# Editing an antibody Fv against NrdH-redoxin

The target was NrdH-redoxin from Verrucomicrobiota: MYQPEKVKLYVKPVCGWCRQAEHWLKSQGIEFETVDVMENPEAFEEMERISGQTLAPVIEVDGQVLADFGARELVVFWEGLGRGK

The starting Fv, with its heavy (HC) and light (LC) chains each numbered sequentially, was: VH: EVQLVQSGAEVKKPGASVKVSCKASGYTFFGNYIHWVRQAPGQGLEWIGGIFPITGKKKYRQKFQGRVTMTADTSTSTVYMELSSLRSEDTAVYYCARRVVYRRKYGGYEVKMVWGQGTLVTVSS VL: DVQVTQSPSSLSASVGDRVTITCRSSQSASGFYSGSRLSWYLHKPGKAPQLLIYEASNRTSGVPDRFSGSGSGTDFTLTISSLQPEDFATYYCMQYFENGLTFGQGTKVEIK

Predicted complex (target, then binder):
């Protein structure tokens, strides 16, 4: 399983997919930073810039960005990181 | 380094179909839509549609709805665009392209489109 | 659907000329808080489009200083301050939307 150096999760307060992402990351023992984009306009702009969307969640893992995802897509994304070739 | 490598040129007759592949090298295949854009001789760039590979979600320009099918194979990091019922006006160079985000050394981001090398599709009788 | 209109559709110019190309969108190119979703591309036959300007005014790394972009909302301008021989090409503005991309019809810059 890929072991990241830096993980940043962009979330909104009322967001089921965001909670699923947090749960999965915790269940895998992955350390991550959470940023609430409704509390931080600069973070919201950053999320939109890196993802091309206004919907949470968005995750950045060691510079790699995944948008428009739920837990299933996050798992597939993480498996791809592990193959990193 | 995200690179997009497309399949080779195709010659087709009117009424046939063509399927162009676009293989992403590097890791970032899954993170966003891969778009298809074409340019016919003497014409401008025209967006055909896009596919989000990890979910299989697709968006097609209305003009192509019913004639275009986009698919993704996540195991090979490859997307495909199939255009059916070909006409002579479908003769064009077809490009795949992807939005890529580069983190700047001292903060901030640069957003670019990375383009495949293009695939010439010629439709002639 | 969003429409993006460039002006002019073509122009003839000499090396050293100042060239101005405009782009108008039927929908604002601004994002949720700030920044523009408008980019400018250079395209030569047989090559993939080359990004010149992103977010309306930011030059991509390696793009010469003679290229500059400006504008906001629905009206945008690309300026080439002193046209060089390698600048003869077709230029496109492009706008990102959550439901896709839209290109202007292009501006062909030709040698006079």
């Amino acid at each position: 399983m890929y072991q990241p150096e830096k993980v940043k999760l962009y979330v909104k307060p009322v967001c089921g997919w965001c909670r699923q992402a947090e749960h999965w990351l915790k269940s895998q023992g992955i350390e991550f930073e959470t940023v609430d984009v409704m509390e931080n306009p600069e973070a919201f702009e950053e999320m939109e810039r890196i993802s091309g969307q206004t919907l949470a969640p968005v995750i950045e893992v060691d510079g790699q960005v995944l948008a428009d995802f739920g837990a299933r897509e996050l798992v597939v994304f993480w498996e791809g990181l592990g193959r990193g070739k | 380094e995200v690179q997009l490598v497309q399949s080779g040129a195709e010659v087709k007759k009117p009424g046939a179909s063509v399927k162009v592949s676009c293989k992403a090298s590097g890791y970032t295949f899954f993170g966003n839509y891969i778009h298809w854009v074409r340019q016919a001789p003497g014409q401008g760039l025209e967006w055909i549609g896009g596919i989000f590979p990890i979910t299989g979600k697709k968006k097609y320009r209305q003009k192509f709805q019913g004639r275009v099918t986009m698919t993704a194979d996540t195991s090979t990091s490859t997307v495909y665009m199939e255009l059916s019922s070909l006409r002579s006006e479908d003769t064009a160079v077809y490009y795949c392209a992807r939005r890529v985000v580069y983190r700047r050394k001292y903060g901030g981001y640069e957003v670019k489109m990375v383009w495949g090398q293009g695939t010439l599709v010629t439709v002639s009788s | 659907d969003v429409q993006v209109t460039q002006s002019p559709s073509s122009l003839s110019a000499s090396v050293g000329d100042r060239v101005t190309i405009t782009c108008r969108s039927s929908q604002s190119a601004s994002g949720f808080y700030s920044g523009s979703r408008l980019s400018w591309y250079l395209h030569k036959p047989g090559k993939a489009p080359q990004l010149l300007i992103y977010e309306a005014s930011n030059r991509t790394s390696g793009v010469p200083d003679r290229f500059s972009g400006s504008g906001s909302g629905t009206d945008f301008t690309l300026t080439i301050s002193s046209l060089q021989p390698e600048d003869f090409a077709t230029y496109y503005c492009m706008q990102y939307f959550e439901n896709g991309l839209t290109f202007g019809q292009g501006t062909k810059v030709e040698i006079k």

All structures and effects on binding described here were computed predictions, not measurements.

## Design 1: LC Y96R and LC E98D

Both edits fell in CDR-L3. LC Y96 had no stable contact with the target, while LC E98 hydrogen bonded to the backbone and side chain of target T54. The Fv bearing both edits was predicted to stick better than the starting one and became the parent sequence.

LC R96 formed a salt bridge with target E48, and the shorter LC D98 only grazed target G52, Q53 and T54. The pose shifted, giving LC N99 a backbone hydrogen bond with target G52 while costing HC N32 its bond to target S51, among other losses. The new charge pair was a plausible source of the gain, but neither edit was tested alone.

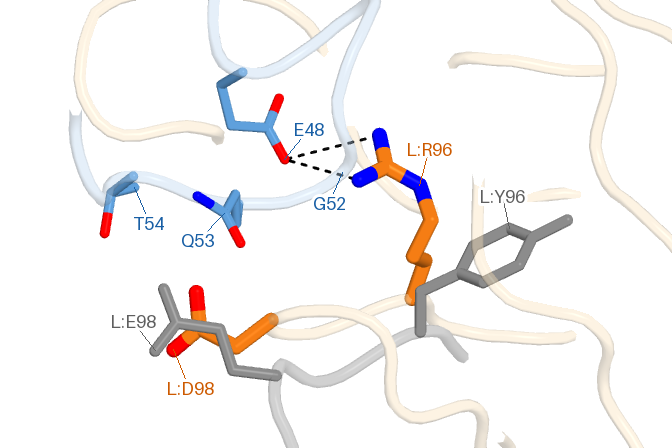
LC Y96R and LC E98D, with old side chains in gray, new ones in orange, and target E48, G52, Q53 and T54 in blue. The close-ups each come from a single predicted structure, whose polar contacts are dashed; the text follows the consensus of the predictions, so the two can differ.

## Design 2: HC T28N and LC R96K

HC T28, in CDR-H1, brushed target Q64, and LC R96 held the salt bridge to target E48. In the prediction, substituting asparagine and lysine rendered the Fv far less sticky, so neither edit was kept.

No reliable bound pose emerged, leaving no contacts to inspect. Lysine keeps the charge but lacks arginine's reach and broad hydrogen-bonding group, which may have mattered, although the HC edit could also have been responsible.

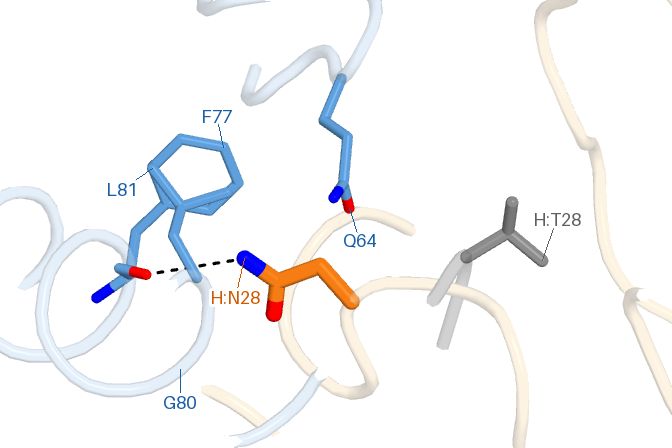
HC T28N with target Q64, F77, G80 and L81.

## Design 3: LC G35I

LC G35, in CDR-L1, made only glancing contact with target E45. Binding was modelled for isoleucine at this position, which hurt it badly, and the parent sequence stood.

The Fv could not be placed on the target with confidence. Glycine allows backbone shapes that a bulky, beta-branched residue resists, so a distorted loop was one possible explanation.

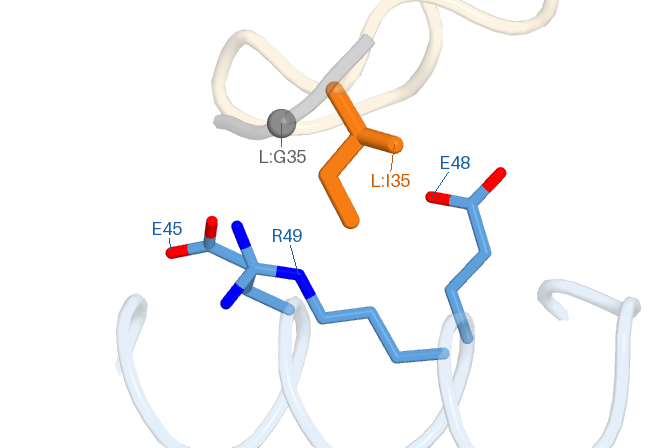
LC G35I with target E45, E48 and R49.

## Design 4: HC T28Q and LC S34T

HC T28 lay lightly against target Q64, and LC S34, in CDR-L1, hydrogen bonded to target E45. Relative to the parent sequence, the two edits made the Fv a better predicted binder, and both were carried forward.

HC Q28 rested against target L81 and hydrogen bonded to its backbone, whereas LC T34 scarcely reached target E45. Elsewhere, LC D98 gained a bond to the backbone of target T54, and LC Y33 left target P41. Glutamine's longer reach may have helped, though its effect could not be separated from that of the LC edit.

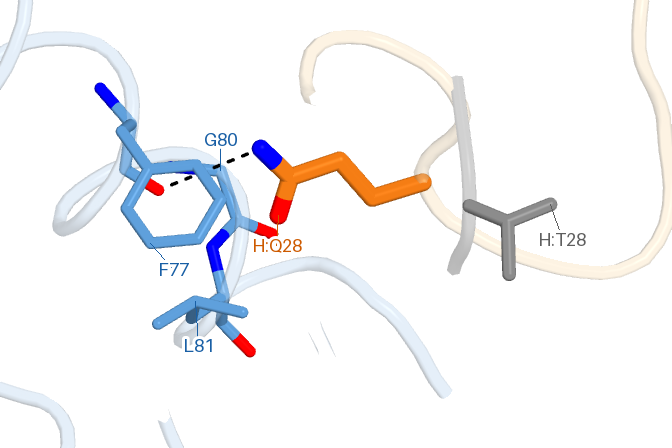
HC T28Q with target F77, G80 and L81, the old binder overlaid on the new pose.

## Design 5: HC R99N and LC T34N

HC R99, in CDR-H3, hydrogen bonded to the backbone of target R49, while LC T34 skimmed target E45. With asparagine at both positions, predicted affinity fell far below that of the parent sequence, and the edits were dropped.

There was no trustworthy pose to explain the fall. Asparagine was probably too short to replace the arginine's backbone bond, but the CDR-L1 edit remained a suspect too.

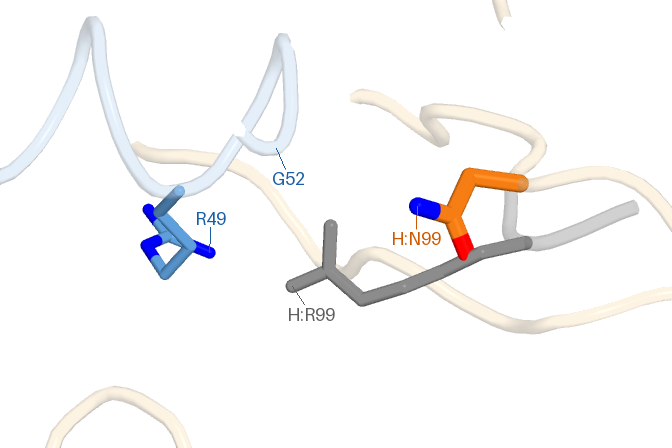
HC R99N with target R49 and G52.

## Design 6: HC Y109F

HC Y109, in CDR-H3, lay against target E46 and R49 and hydrogen bonded to that glutamate. The edit removed only its hydroxyl. Predicted affinity was compromised, so the tyrosine stayed.

HC F109 still covered target E46 and R49 and added I50, but the hydrogen bond was gone, as was the one from LC D98 to target T54. Extra packing elsewhere did not make up the difference. This suggested that a ring with a polar tip suited this charged helix better than a purely hydrophobic one.

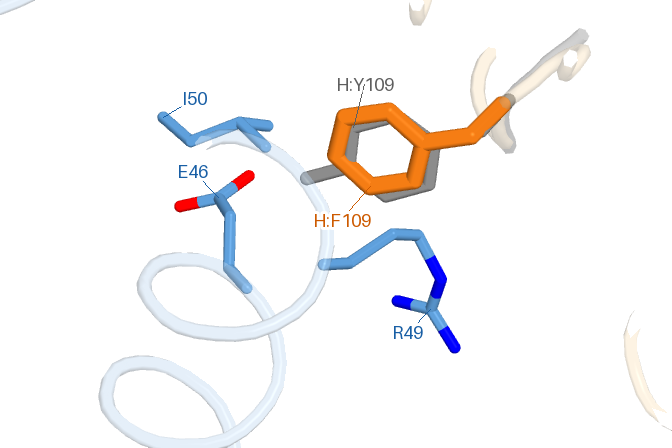
HC Y109F with target E46, R49 and I50.

## Design 7: HC I54L and LC R96Y

HC I54, in CDR-H2, nestled against target L66, E73 and F77. LC R96, which paired with target E48, was returned to its original tyrosine. The Fv bearing these edits was predicted to stick far worse than the parent sequence and was set aside.

The prediction did not settle on a dependable pose. Tyrosine could not form the salt bridge, and leucine's different branching may have fitted the largely hydrophobic patch poorly. How much each contributed was unknown.

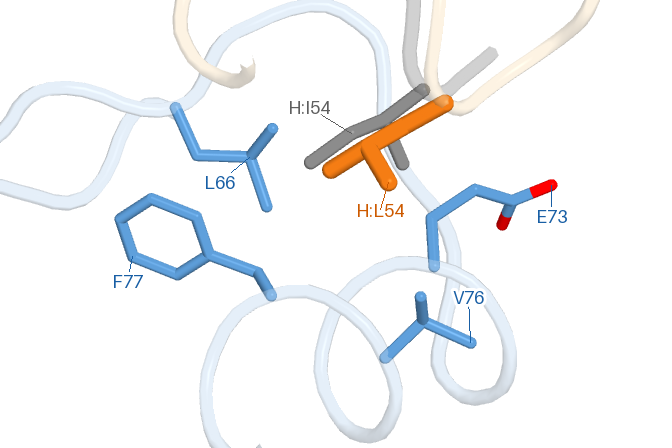
HC I54L with target L66, E73, V76 and F77.

## Design 8: LC G35I

This edit was now made on the parent sequence from design 4, where LC G35 had no lasting target contact. It rendered the modelled Fv much less sticky and was not retained.

This time there was a pose, with LC I35 against target E48 and R49. HC N32 and LC R96 gained bonds to the target backbone, but LC N99 lost its backbone bond with target G52, and HC Q28 lost its packing against target L81. Making room for isoleucine seemed to have disturbed contacts well beyond its own loop.

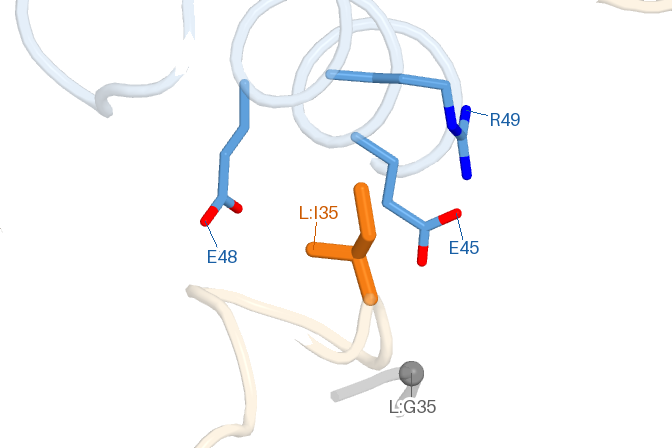
LC G35I with target E45, E48 and R49, the old binder overlaid on the new pose.

## Design 9: HC G26L and HC R99K

HC G26, in CDR-H1, made no consistent target contact, while HC R99 bonded to the backbone of target R49. Binding was computed for leucine and lysine at these positions, which hurt it severely, and the parent sequence was unchanged.

No convincing complex was predicted. Together with design 5, this hinted that HC position 99 needed arginine's shape as well as its charge. Both designs carried a second edit, however, and losing a glycine could itself have strained CDR-H1.

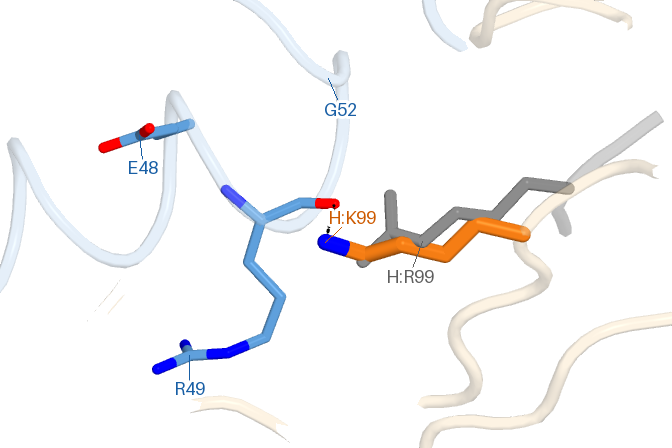
HC R99K with target E48, R49 and G52.

## Design 10: HC F52W and HC T55R

In CDR-H2, HC F52 sat against target A67 and HC T55 against target E73. Relative to the parent sequence, enlarging both made the Fv a far poorer predicted binder, so the edits were discarded.

HC W52 touched target Q53, A67 and D68. HC R55 reached target W17, D68 and E73, forming a salt bridge and a backbone hydrogen bond with the aspartate. Meanwhile, HC I54, HC K57 and HC Q28 lost packing against target F77, D68 and L81, respectively. One or both large side chains may have won their contacts by displacing more useful ones.

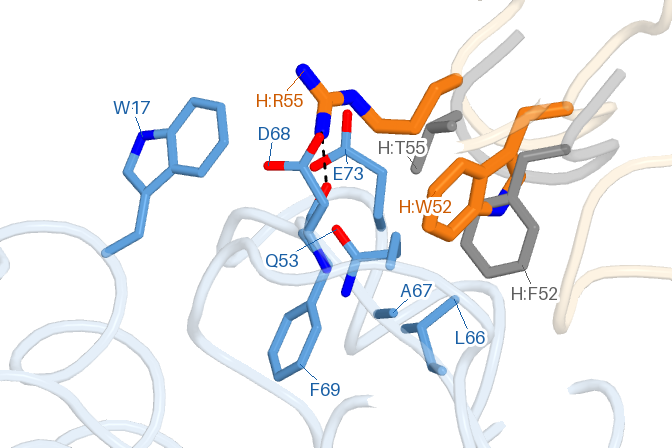
HC F52W and HC T55R with target W17, Q53, L66, A67, D68, F69 and E73.

## Design 11: LC F32S

LC F32, in CDR-L1, only just touched target F44. Following the edit to serine, predicted affinity decreased against the parent sequence, and phenylalanine was retained.

LC S32 met target F44 and E45 and hydrogen bonded to target E48 through both backbone and side chain. The HC gained some contacts too, but HC Q28, HC K57 and HC V101 lost packing against target L81, D68 and R49. The local contacts did not explain the decline, though those distant losses might have.

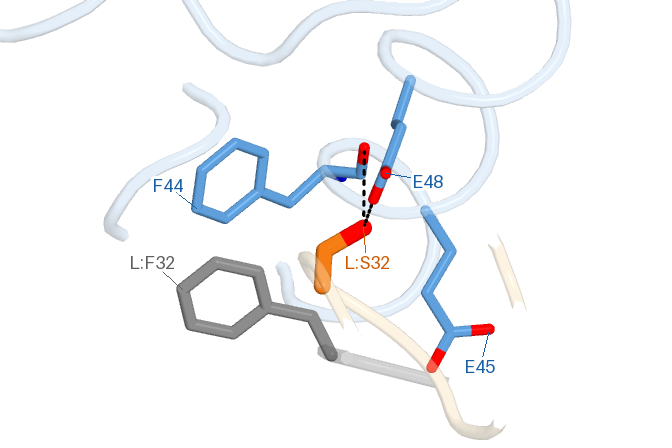
LC F32S with target F44, E45 and E48.

## Design 12: HC F52Y

This edit added a hydroxyl to HC F52, whose ring rested on target A67. Predicted affinity was improved, and the design became the parent sequence.

HC Y52 kept the contact with target A67, added one with Q53, and hydrogen bonded to the backbone of target S51. The gain came despite HC Q28 losing its packing against target L81 and LC D98 its bond to target T54. As a lone edit, this one earned the credit, probably because the hydroxyl found a backbone partner while adding little bulk.

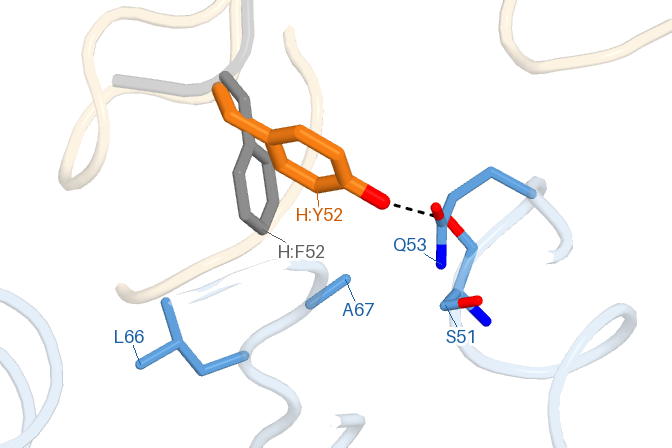
HC F52Y with target S51, Q53, L66 and A67.

## Design 13: HC Y109F and LC G35I

In the new parent sequence, HC Y109 lay against target R49 and hydrogen bonded to it, while LC G35 had no persistent contact. The Fv bearing both edits was expected to stick far worse and was not carried forward.

HC F109 contacted target E46, R49 and I50 without a hydrogen bond, and LC I35 contacted target E45, E48 and R49. HC T55 left target E73, LC N99 left target Q53, and HC K57 lost its bond to the backbone of target D68. Both edits put nonpolar groups against a highly charged helix, which was likely a poor match.

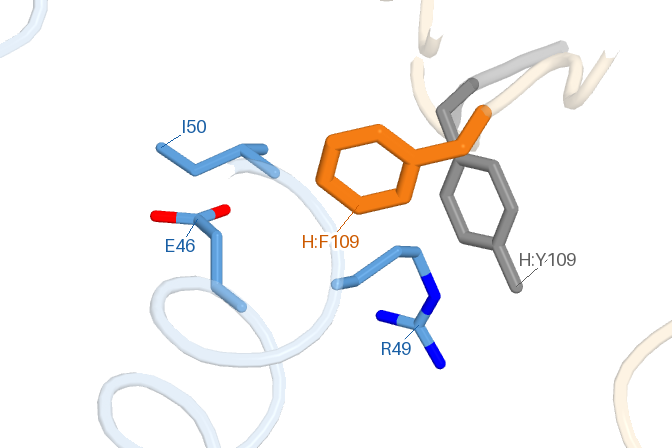
HC Y109F with target E46, R49 and I50.

## Design 14: LC G35I

Here LC G35, still without a steady partner, was replaced on its own in the parent sequence containing HC Y52. The edit rendered the Fv less sticky in the prediction, so glycine remained.

LC I35 leaned on target E45, E48 and R49, and its backbone hydrogen bonded to the first of these. HC Y52 and LC R96 also gained contacts, while HC K57 lost its packing against target D68. Loop strain or the cost of shielding charges from water may have outweighed the additions. The loss was smaller than in design 13, consistent with HC Y109F having carried its own penalty there.

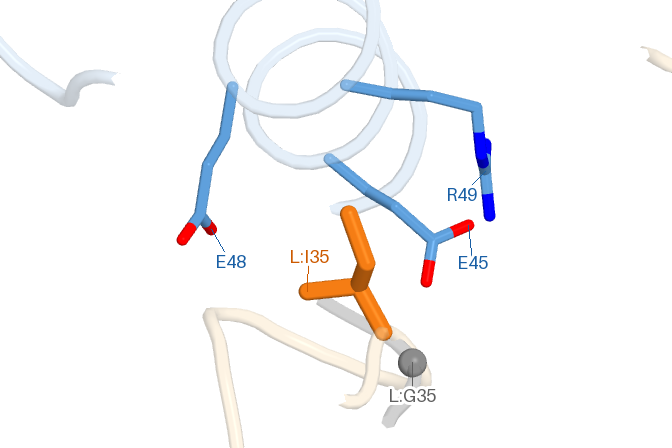
LC G35I with target E45, E48 and R49.

## Design 15: LC G35I and LC S36I

Neither of these CDR-L1 neighbours had a stable target contact. Binding was modelled for isoleucine at both, which hurt it, and the parent sequence was kept.

LC I35 again lay on target E45, E48 and R49, while LC I36 found no regular partner. The pose shifted, bringing new contacts for HC Q28 and LC F32 but separating HC V101 from target R49 and breaking the backbone bond between LC N99 and target G52. The second isoleucine apparently did nothing to rescue the first.

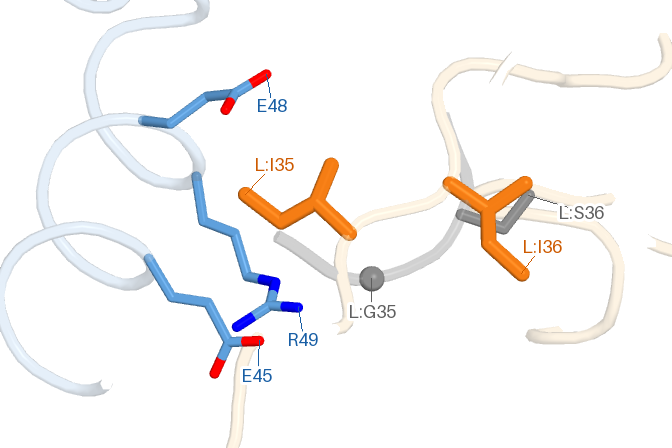
LC G35I and LC S36I with target E45, E48 and R49.

## The final sequence: HC T28Q, HC F52Y, LC S34T, LC Y96R and LC E98D

Design 12 was the best overall, with a confidently modelled interface and far better predicted binding than the start.

Its sequence was: VH: EVQLVQSGAEVKKPGASVKVSCKASGYQFFGNYIHWVRQAPGQGLEWIGGIYPITGKKKYRQKFQGRVTMTADTSTSTVYMELSSLRSEDTAVYYCARRVVYRRKYGGYEVKMVWGQGTLVTVSS VL: DVQVTQSPSSLSASVGDRVTITCRSSQSASGFYTGSRLSWYLHKPGKAPQLLIYEASNRTSGVPDRFSGSGSGTDFTLTISSLQPEDFATYYCMQRFDNGLTFGQGTKVEIK

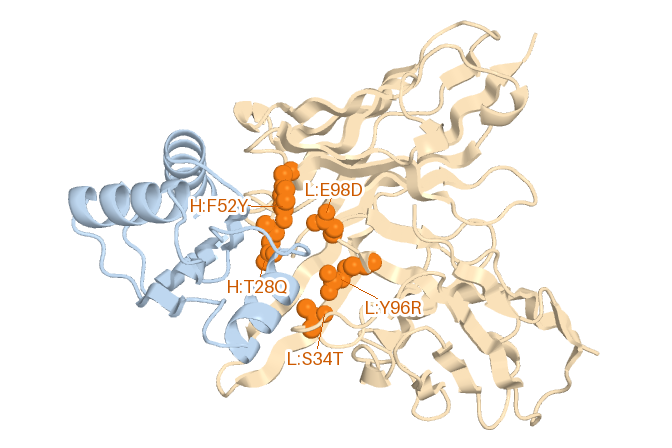
The whole final complex, with the target in pale blue, the binder in pale orange and side chains that differ from the start as orange spheres.

## What the predictions favored

Along the target's charged helix, the predictions favored complementary charges and polar groups. LC R37 and LC R96 paired with target E48, LC E55 with target R49, and HC R103 with target E46 and the nearby strand residue E60. HC V101 packed against target R49 and I50, and tyrosine outperformed phenylalanine at HC position 109.

The target backbone from R49 to G52 called for well-placed hydrogen-bonding partners, supplied by HC R99, HC Y52 and the backbone of LC N99. Further along, the favored arrangement had compact HC I54 on target L66, V76 and F77, small HC T55 on target F69 and E73, and positive HC K57 on target D68.

The clearest things to avoid were isoleucine in place of LC G35, serine in place of LC F32, and loss of the HC Y109 hydroxyl. Replacing HC R99, HC I54 or LC R96, or crowding CDR-H2 with tryptophan and arginine, also fared badly, though only paired edits tested these. Extra contacts at an edited residue often accompanied weaker predicted binding, so each had to be weighed against what the rest of the interface gave up.